A tryptophan on a loop of the 3-oxoacyl-[acyl-carrier-protein] reductase MabA marked the site addressed by this 71-residue minibinder. All structures and binding effects were predicted by computation, and none was measured experimentally.

Target sequence: MGRVDDKVAVITGGSRGMGAEHARALVAEGAKVVIGDILDDEGKALAAELGAAARYVHLDVTSPEDWQTAVTTAVDEFGRVNVLVNNAGIVNGSTIQQFRLDKWKQILDVNLTGTFLGIQAVADLMIEAGGGSIINVSSVEGLRGSPWAHGYVATKWGVRGLAKSVALELAPHNVRVNSIHPGLVRTPMTEGIPEDMVKVPMGRAAQSSEVSTFVVFLASDESSYATGAEFVMDGGLSADVPHK

Starting binder: SNEPVYEEEIEQDFEYFLFILREIPASPDPNSPDSKRRRKLAKKIHKQLAKELNDEDLKKGDIEKRLDSLQ

Here is the predicted structure of the unmutated complex.
């Protein structure tokens, strides 16, 4: 029996990378998924790969209309929404003196407002259903600072606080809200980086599947007492004090 | 087209870039072969990110000059 049988998840940023791996992991454990992204061709291809268990929608997370379409699709096709994975995000960076206000607003809109809109879109459905699980994908950059990445850091910190605030409000309805904080995760571009370049306590970057294990756990009833919590899978990176 | 992309390989590549960028100033010997390898890797990742994102601010970063000027 799958760990997430009867779960229906909306996953933002789900067409490639970690988001696609979360979709695959959830379906492998019995869930149905709605993949929301702006990369339509890749998202449709993933939905076709996953078959009857998946649907794709175009979802700009800053668009309330797109959120309504995503939620309606999940209900119409699969009968419910009881998992939300807020995985979509963008990056940018500049020195603090040169950081343009429009780029600041843009990253706040996608990474933070988009997370808020997703939570808002599913809250009543989850309350009416008697429960749910909302997972905000943050980062180690939501636990620490970085030069240059000021907007990114601010938004990854912000989704932590949003998760805690909403978790307290929704707890009486058995709707859980948690954040995950991946460290370094391997990609095709970084696949060839020598292990000695990765100064993480475990000595390596994670596979995407090692993050998806936590998404499945948080989507499942196995995590039924976890809400307002932070789950760090960073190979020890944020637990250490640098010694050079 | 210069469209923002969501939680994809680019975000993870960006976090690798940030990780390496932080490690260079923390090195006890900035001129060691390891520090030079890290600067070269950071420049390579930045160049690829700039191409994929086509982001004016990322392109303007002039990161190669800043990496070369690290003390």
């Amino acid at each position: 029996m799958g760990r997430v049988d009867d779960k229906v998840a909306v996953i933002t940023g789900g067409s490639r990378g970690m988001g696609a791996e979360h979709a695959r992991a959830l379906v492998a454990e019995g869930a149905k998924v709605v993949i929301g992204d702006i990369l339509d061709d890749e998202g449709k291809a993933l939905a076709a790969e996953l078959g009857a268990a998946a649907r794709y929608v175009h979802l700009d997370v800053t668009s309330p209309e797109d959120w309504q379409t995503a939620v309606t699709t999940a209900v119409d096709e699969f009968g419910r929404v009881n998992v939300l994975v807020n995985n979509a995000g963008i990056v940018n960076g500049s020195t603090i003196q040169q950081f343009r206000l429009d780029k600041w607003k843009q990253i706040l809109d996608v990474n933070l407002t988009g997370t808020f809109l997703g939570i808002q879109a599913v809250a009543d459905l989850m309350i009416e259903a008697g429960g749910g699980s909302i997972i905000n994908v943050s980062s180690v950059e939501g636990l620490r600072g970085s030069p240059w990445a000021h907007g990114y850091v601010a938004t990854k910190w912000g989704v932590r606080g949003l998760a805690k605030s909403v978790a307290l409000e929704l707890a009486p309805h058995n709707v859980r809200v948690n954040s995950i904080h991946p460290g370094l995760v391997r990609t095709p571009m970084t696949e060839g980086i020598p292990e000695d370049m990765v100064k993480v306590p475990m000595g390596r970057a994670a596979q995407s599947s090692e993050v998806s294990t936590f998404v499945v756990f948080l989507a499942s009833d196995e995590s039924s007492y976890a809400t307002g919590a932070e789950f760090v899978m960073d190979g020890g990176l944020s637990a250490d004090v640098p010694h050079k | 087209s210069n469209e923002p992309v969501y939680e994809e390989e680019i975000e993870q590549d960006f976090e690798y870039f940030l990780f390496i960028l932080r490690e260079i100033p923390a090195s006890p010997d900035p001129n060691s072969p390891d520090s030079k390898r890290r600067r070269k890797l950071a420049k390579k990742i930045h160049k690829q990110l700039a191409k994929e994102l086509n982001d004016e601010d990322l392109k303007k970063g002039d990161i190669e000059k800043r990496l070369d000027s690290l003390q």

That tryptophan, target Trp148, lay against binder Phe14, Phe17 and Leu58. The binder's first helix supplied much of the interface, including polar contacts with target Ser139, Tyr152 and Lys156, while the preceding loop placed Tyr6 among mostly aliphatic target residues. Each mutant was made from the running best and compared with it.

Tyr16Leu + Arg22Phe had lower predicted affinity and was dropped. In the first helix, binder Tyr16 had rested against target Leu184, Thr190, Ile193 and Ala205, while binder Arg22 formed a salt bridge with target Glu141 and a hydrogen bond with Ser146. The mutant could not be placed reliably, so its contacts were unknown. Leucine offers less surface than tyrosine, and phenylalanine cannot supply arginine's polar interactions, so either change could have been responsible.

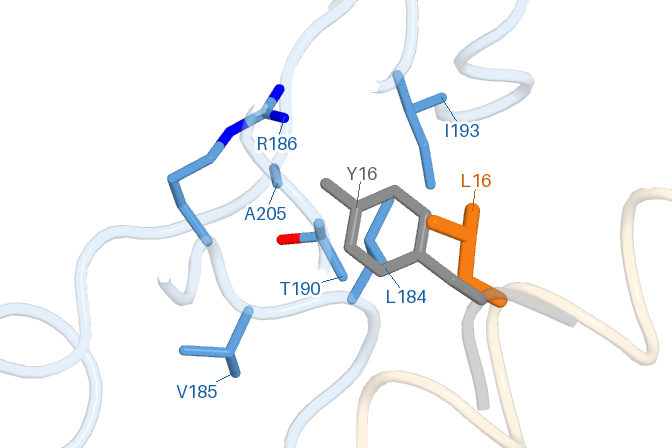
Binder Tyr16Leu is shown near target Leu184, Thr190 and Ile193, with the old side chain gray, the new one orange and target residues blue. Here and below, any dashes link polar atoms that lie close in one sampled model; only those that persist from model to model count as bonds in the text.

Glu7Asp gave a predicted gain and was carried forward. The glutamate, in the binder's opening loop, had only grazed target Arg16, whereas aspartate lay against it and formed a salt bridge. Binder Glu9 also paired with that arginine, although it lost contact with target Thr187. The shorter side chain probably presented the same negative charge in a more suitable position.

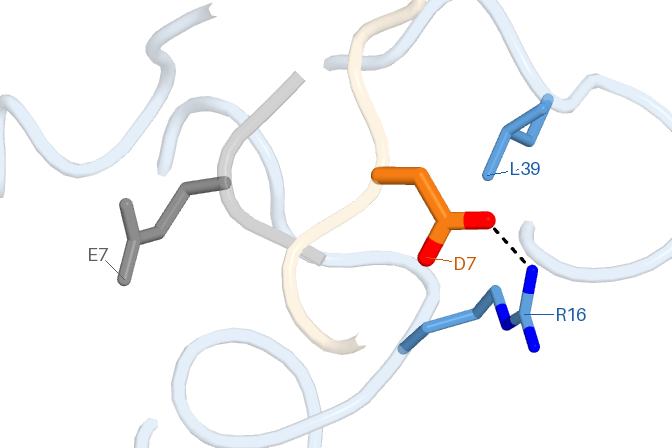
Binder Glu7Asp is shown with target Arg16 and Leu39, the old binder superimposed on the new pose.

With Leu53Val, predicted affinity was about the same, and leucine stayed. This second-helix position had contacted target Val91, which the shorter valine scarcely reached. Elsewhere, binder Val5 gained contact with target Leu39, and the salt bridge from binder Glu9 to target Arg16 disappeared. These shifts may have balanced out.

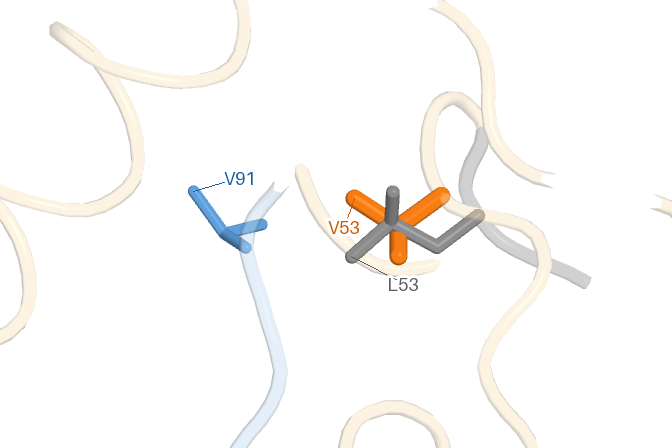
Binder Leu53Val is shown beside target Val91.

The modelled interface improved with Asp13Leu, which joined the running best. In the first helix, the aspartate had hydrogen-bonded to target Thr187 and touched Met189. Leucine kept only the methionine contact, while binder Glu9 regained target Thr187 and formed a hydrogen bond to the backbone of Met189. A nonpolar neighbour plausibly suited the methionine better than a carboxylate, which is costly to shield from water.

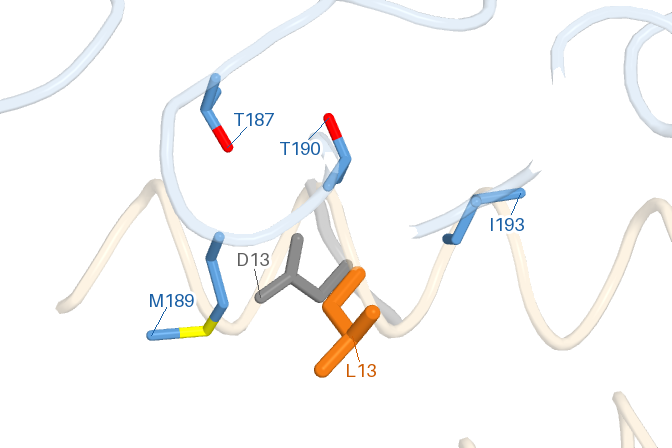
Binder Asp13Leu is shown with target Thr187, Met189, Thr190 and Ile193.

Gly61Phe made little difference to predicted affinity and was not kept. The glycine, in a binder loop, had no persistent contact with the target, and the new ring reached target Trp148. Binder His46, however, lost its contact with that tryptophan, and binder Tyr6 lost its hydrogen bond to the backbone of target Val61. The added ring may therefore have merely traded some interactions for others.

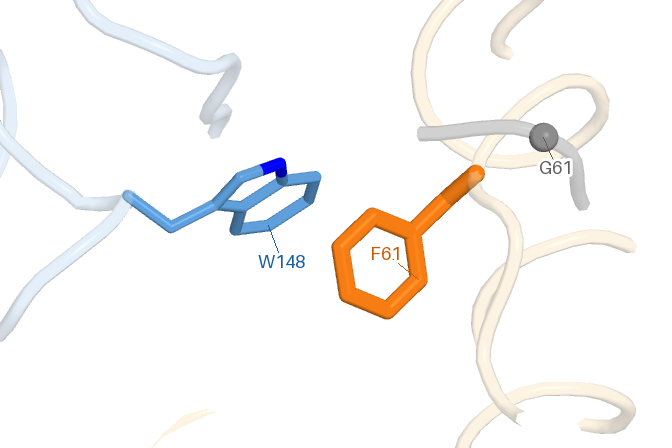
Binder Gly61Phe is shown next to target Trp148.

Phe17Leu + Arg37Lys left predicted affinity essentially level, and neither change was adopted. Leucine at binder position 17 gave up most of the phenylalanine's contact with target Trp148. In the second helix, lysine preserved both the salt bridge to target Asp196 and the contact with Met197. Either long cationic side chain appeared adequate there, and the contacts did not explain why losing the aromatic ring was tolerated.

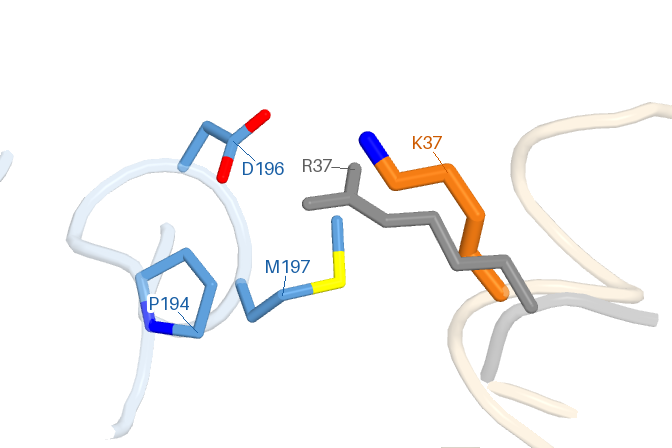
Binder Arg37Lys is shown with target Pro194, Asp196 and Met197.

For Glu8Ser + Pro25Met, predicted affinity was higher, and both first-helix changes were retained. Binder Glu8 had touched target Gly17 and Met18 and hydrogen-bonded to Asn87; the smaller serine instead bonded to the backbone of Met18. Binder Met25 reached target Pro147, where the proline had lacked a stable partner. Replacing proline may also have favored the helix, but the contributions of the two changes were not separated here.

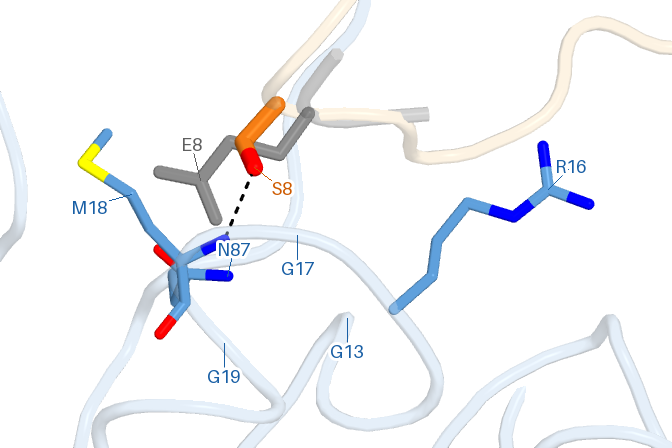
Binder Glu8Ser is shown among target Arg16, Gly17, Met18 and Asn87.

Phe19Ala + Arg66Phe produced a predicted gain and became the running best. Binder Phe19, in the first helix, had contacted target Val140, Val198 and Leu237, whereas alanine sat against Leu184 and Val198. In the fourth helix, binder Arg66 had made no lasting contact, but phenylalanine settled against target Thr95, Pro147 and Trp148. Covering those proline and indole rings could have helped, as could relief of crowding at binder position 19; neither change was tested alone.

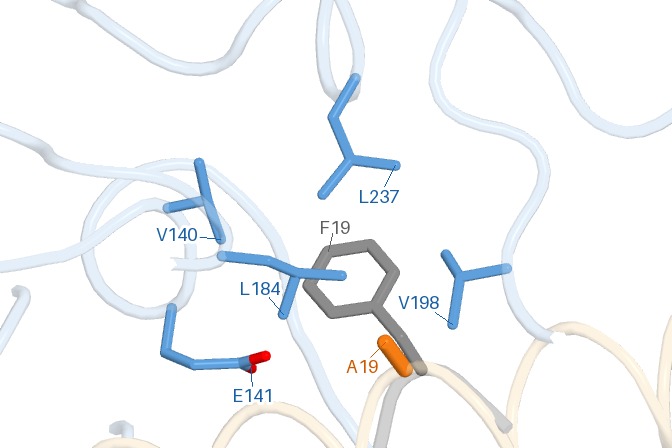
Binder Phe19Ala is shown with target Val140, Leu184, Val198 and Leu237.

With Tyr6Gln + Pro33Asp, the modelled interface deteriorated, and the mutant was discarded. Binder Tyr6 had nestled among target Gly13, Ile38, Val61, Ala88, Ile90 and Val110, bonding to the Val61 backbone. Glutamine retained Ile38, Ile90 and Val110 and hydrogen-bonded to target Asp60 instead. Binder position 33, in the second helix, did not consistently engage the target in either form. Poorer filling of the pocket was a possible cause, although an indirect effect of Pro33Asp could not be excluded.

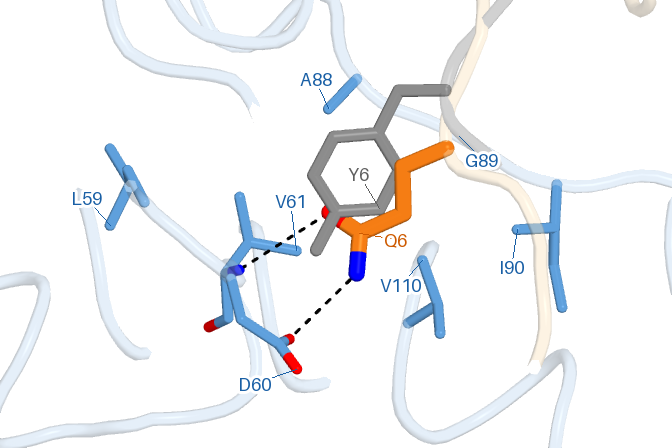
Binder Tyr6Gln is shown with target Asp60, Val61, Ile90 and Val110.

Ile10Val had no appreciable effect on predicted affinity and was set aside. Both side chains contacted target Met189 from the first helix, although binder Ile45 lost touch with target Ile193. The extra carbon of isoleucine appeared dispensable.

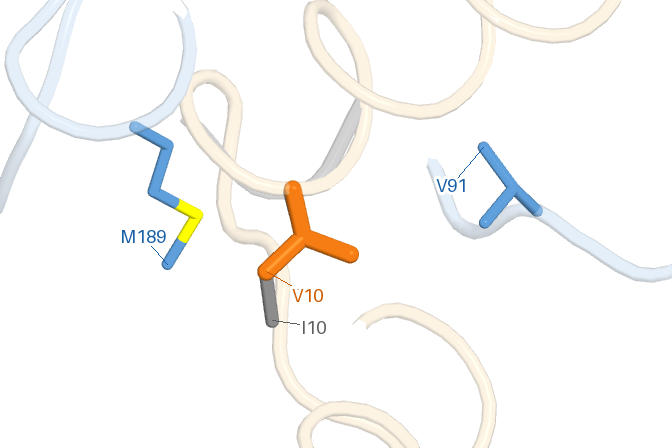
Binder Ile10Val is shown with target Val91 and Met189.

Tyr6Asn + His46Tyr roughly matched the running best in predicted affinity and did not replace it. Asparagine only skimmed the pocket around target Ile38 and Ile90 and lacked the hydrogen bond to Val61. In the second helix, binder Tyr46 contacted target Trp148, as histidine had. The larger ring might have compensated for the emptied pocket, but the contacts alone did not account for the outcome.

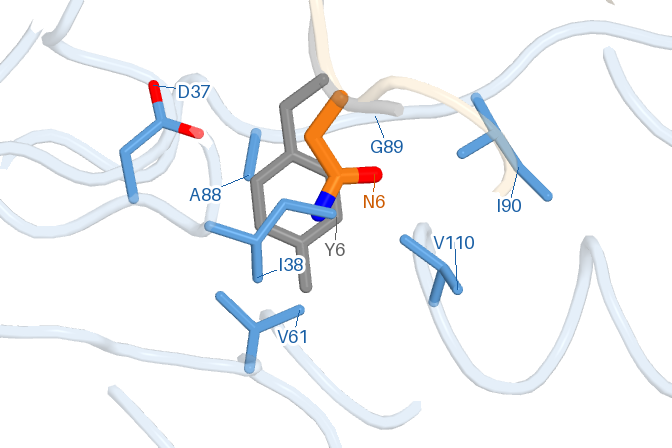
Binder Tyr6Asn is shown with target Asp37, Ile38, Val61 and Ile90.

After Val5Ile, predicted affinity was much as before, so valine remained. From the opening loop, valine had brushed target Ile38, Gly89 and Ile90, while isoleucine made fuller contact with Leu39. Binder Glu3 also came near target Asp60, and repulsion between these acids may have offset any benefit.

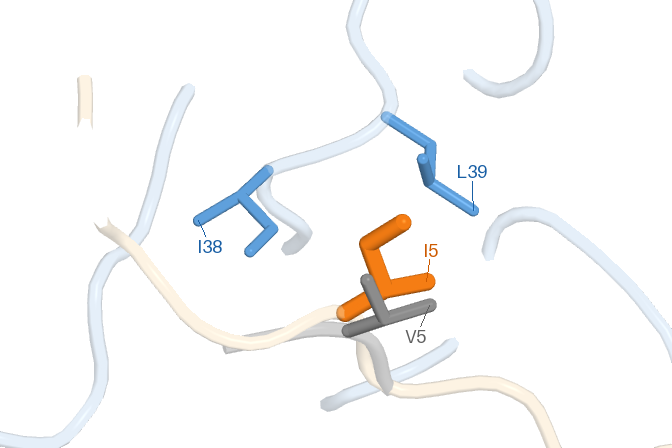
Binder Val5Ile is shown beside target Ile38 and Leu39.

Met25Gln + Ile45Leu brought neither a clear predicted gain nor a loss and was not taken forward. Glutamine largely withdrew from target Pro147, while leucine in the second helix maintained the contact with target Ile193. Unless the changes cancelled each other, the methionine's contact with the proline probably contributed little.

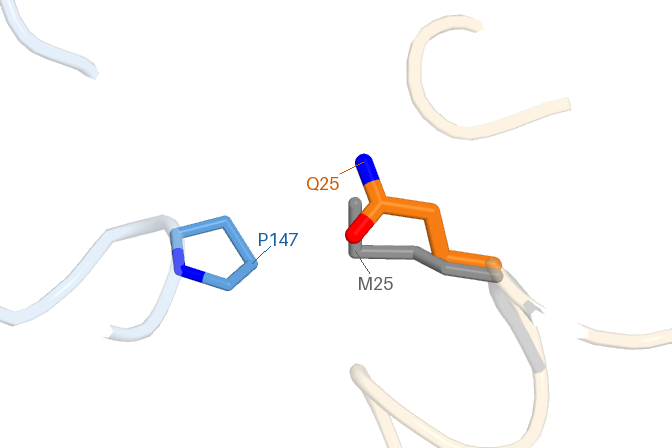
Binder Met25Gln is shown next to target Pro147.

Tyr6Gln alone resulted in a predicted loss, and tyrosine was retained. Glutamine kept contact with target Ile38 and Val110 but lost the rest of the pocket and the backbone hydrogen bond. Binder Leu13 and Leu58 also parted from target Met189 and Trp148, respectively. This change was thus unfavorable without Pro33Asp. The aromatic ring probably suited the nonpolar pocket better than glutamine did, although the neutral asparagine double mutant suggested that it was not required in every background.

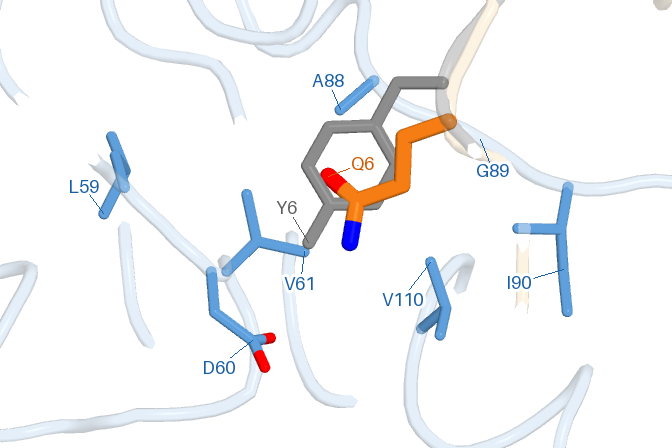
Binder Tyr6Gln is shown among target Val61, Ala88, Ile90 and Val110.

Val5Ile + Tyr16Phe was about neutral for predicted affinity, leaving the running best in place. Binder Ile5 made only glancing contacts this time. Binder Phe16 kept the tyrosine's contacts with target Leu184, Thr190 and Ile193, and leaned on Arg186 in place of hydrogen-bonding to it. The ring therefore seemed to matter more than the hydroxyl, although a new salt bridge from binder Glu23 to target Lys199 could have masked a cost.

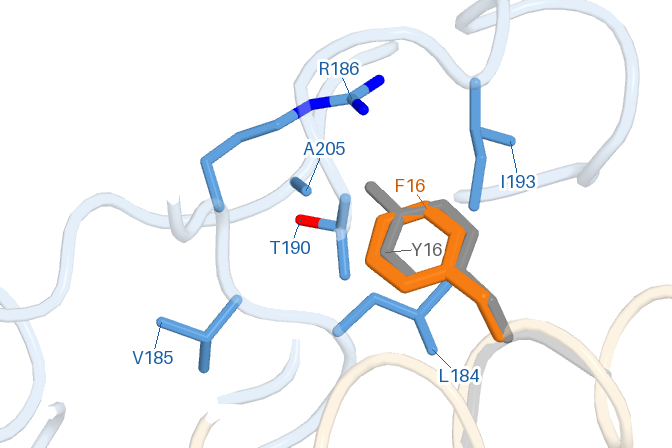
Binder Tyr16Phe is shown with target Leu184, Arg186, Thr190 and Ile193.

The best design overall carried Glu7Asp + Glu8Ser + Asp13Leu + Phe19Ala + Pro25Met + Arg66Phe. Its predicted affinity was far higher than that of the starting binder, and its interface was modelled with confidence.

Final binder: SNEPVYDSEIEQLFEYFLAILREIMASPDPNSPDSKRRRKLAKKIHKQLAKELNDEDLKKGDIEKFLDSLQ

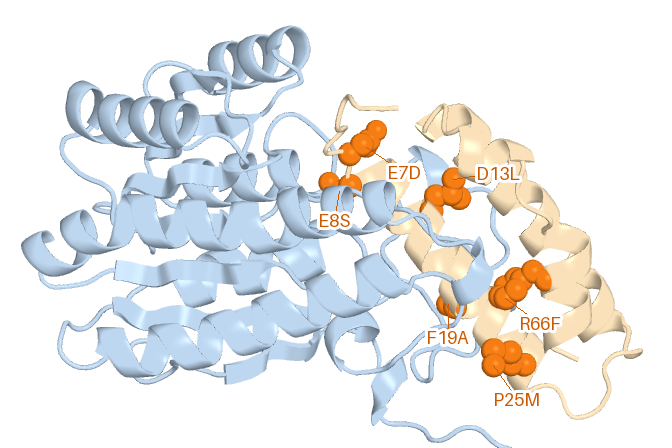
The whole final complex is shown with the target pale blue, the binder pale orange and the side chains that differ from the start as orange spheres.

Taken together, the predictions favored an opening loop with tyrosine at binder position 6, in the pocket lined by target Ile38, Val61, Ile90 and Val110, and a short acid at position 7 facing target Arg16. Along the first helix, they favored leucine at 13 against target Met189 and accepted either tyrosine or phenylalanine at 16. Small residues at binder positions 8 and 19 were favored only as parts of pairs, with methionine at 25 and phenylalanine at 66, respectively, the latter covering target Pro147 and Trp148.

The modelled interface also rested on residues never varied alone. Binder Glu11 and Glu15 bonded to target Tyr152, binder Phe14 lay among target Val91, Trp148 and Tyr152, and cations at binder positions 22 and 37 paired with target Glu141 and Asp196. The predictions disfavored glutamine at binder position 6 and the combination of leucine at 16 with phenylalanine at 22, and they offered no clear reward for extra hydrophobic bulk at 5 or 61.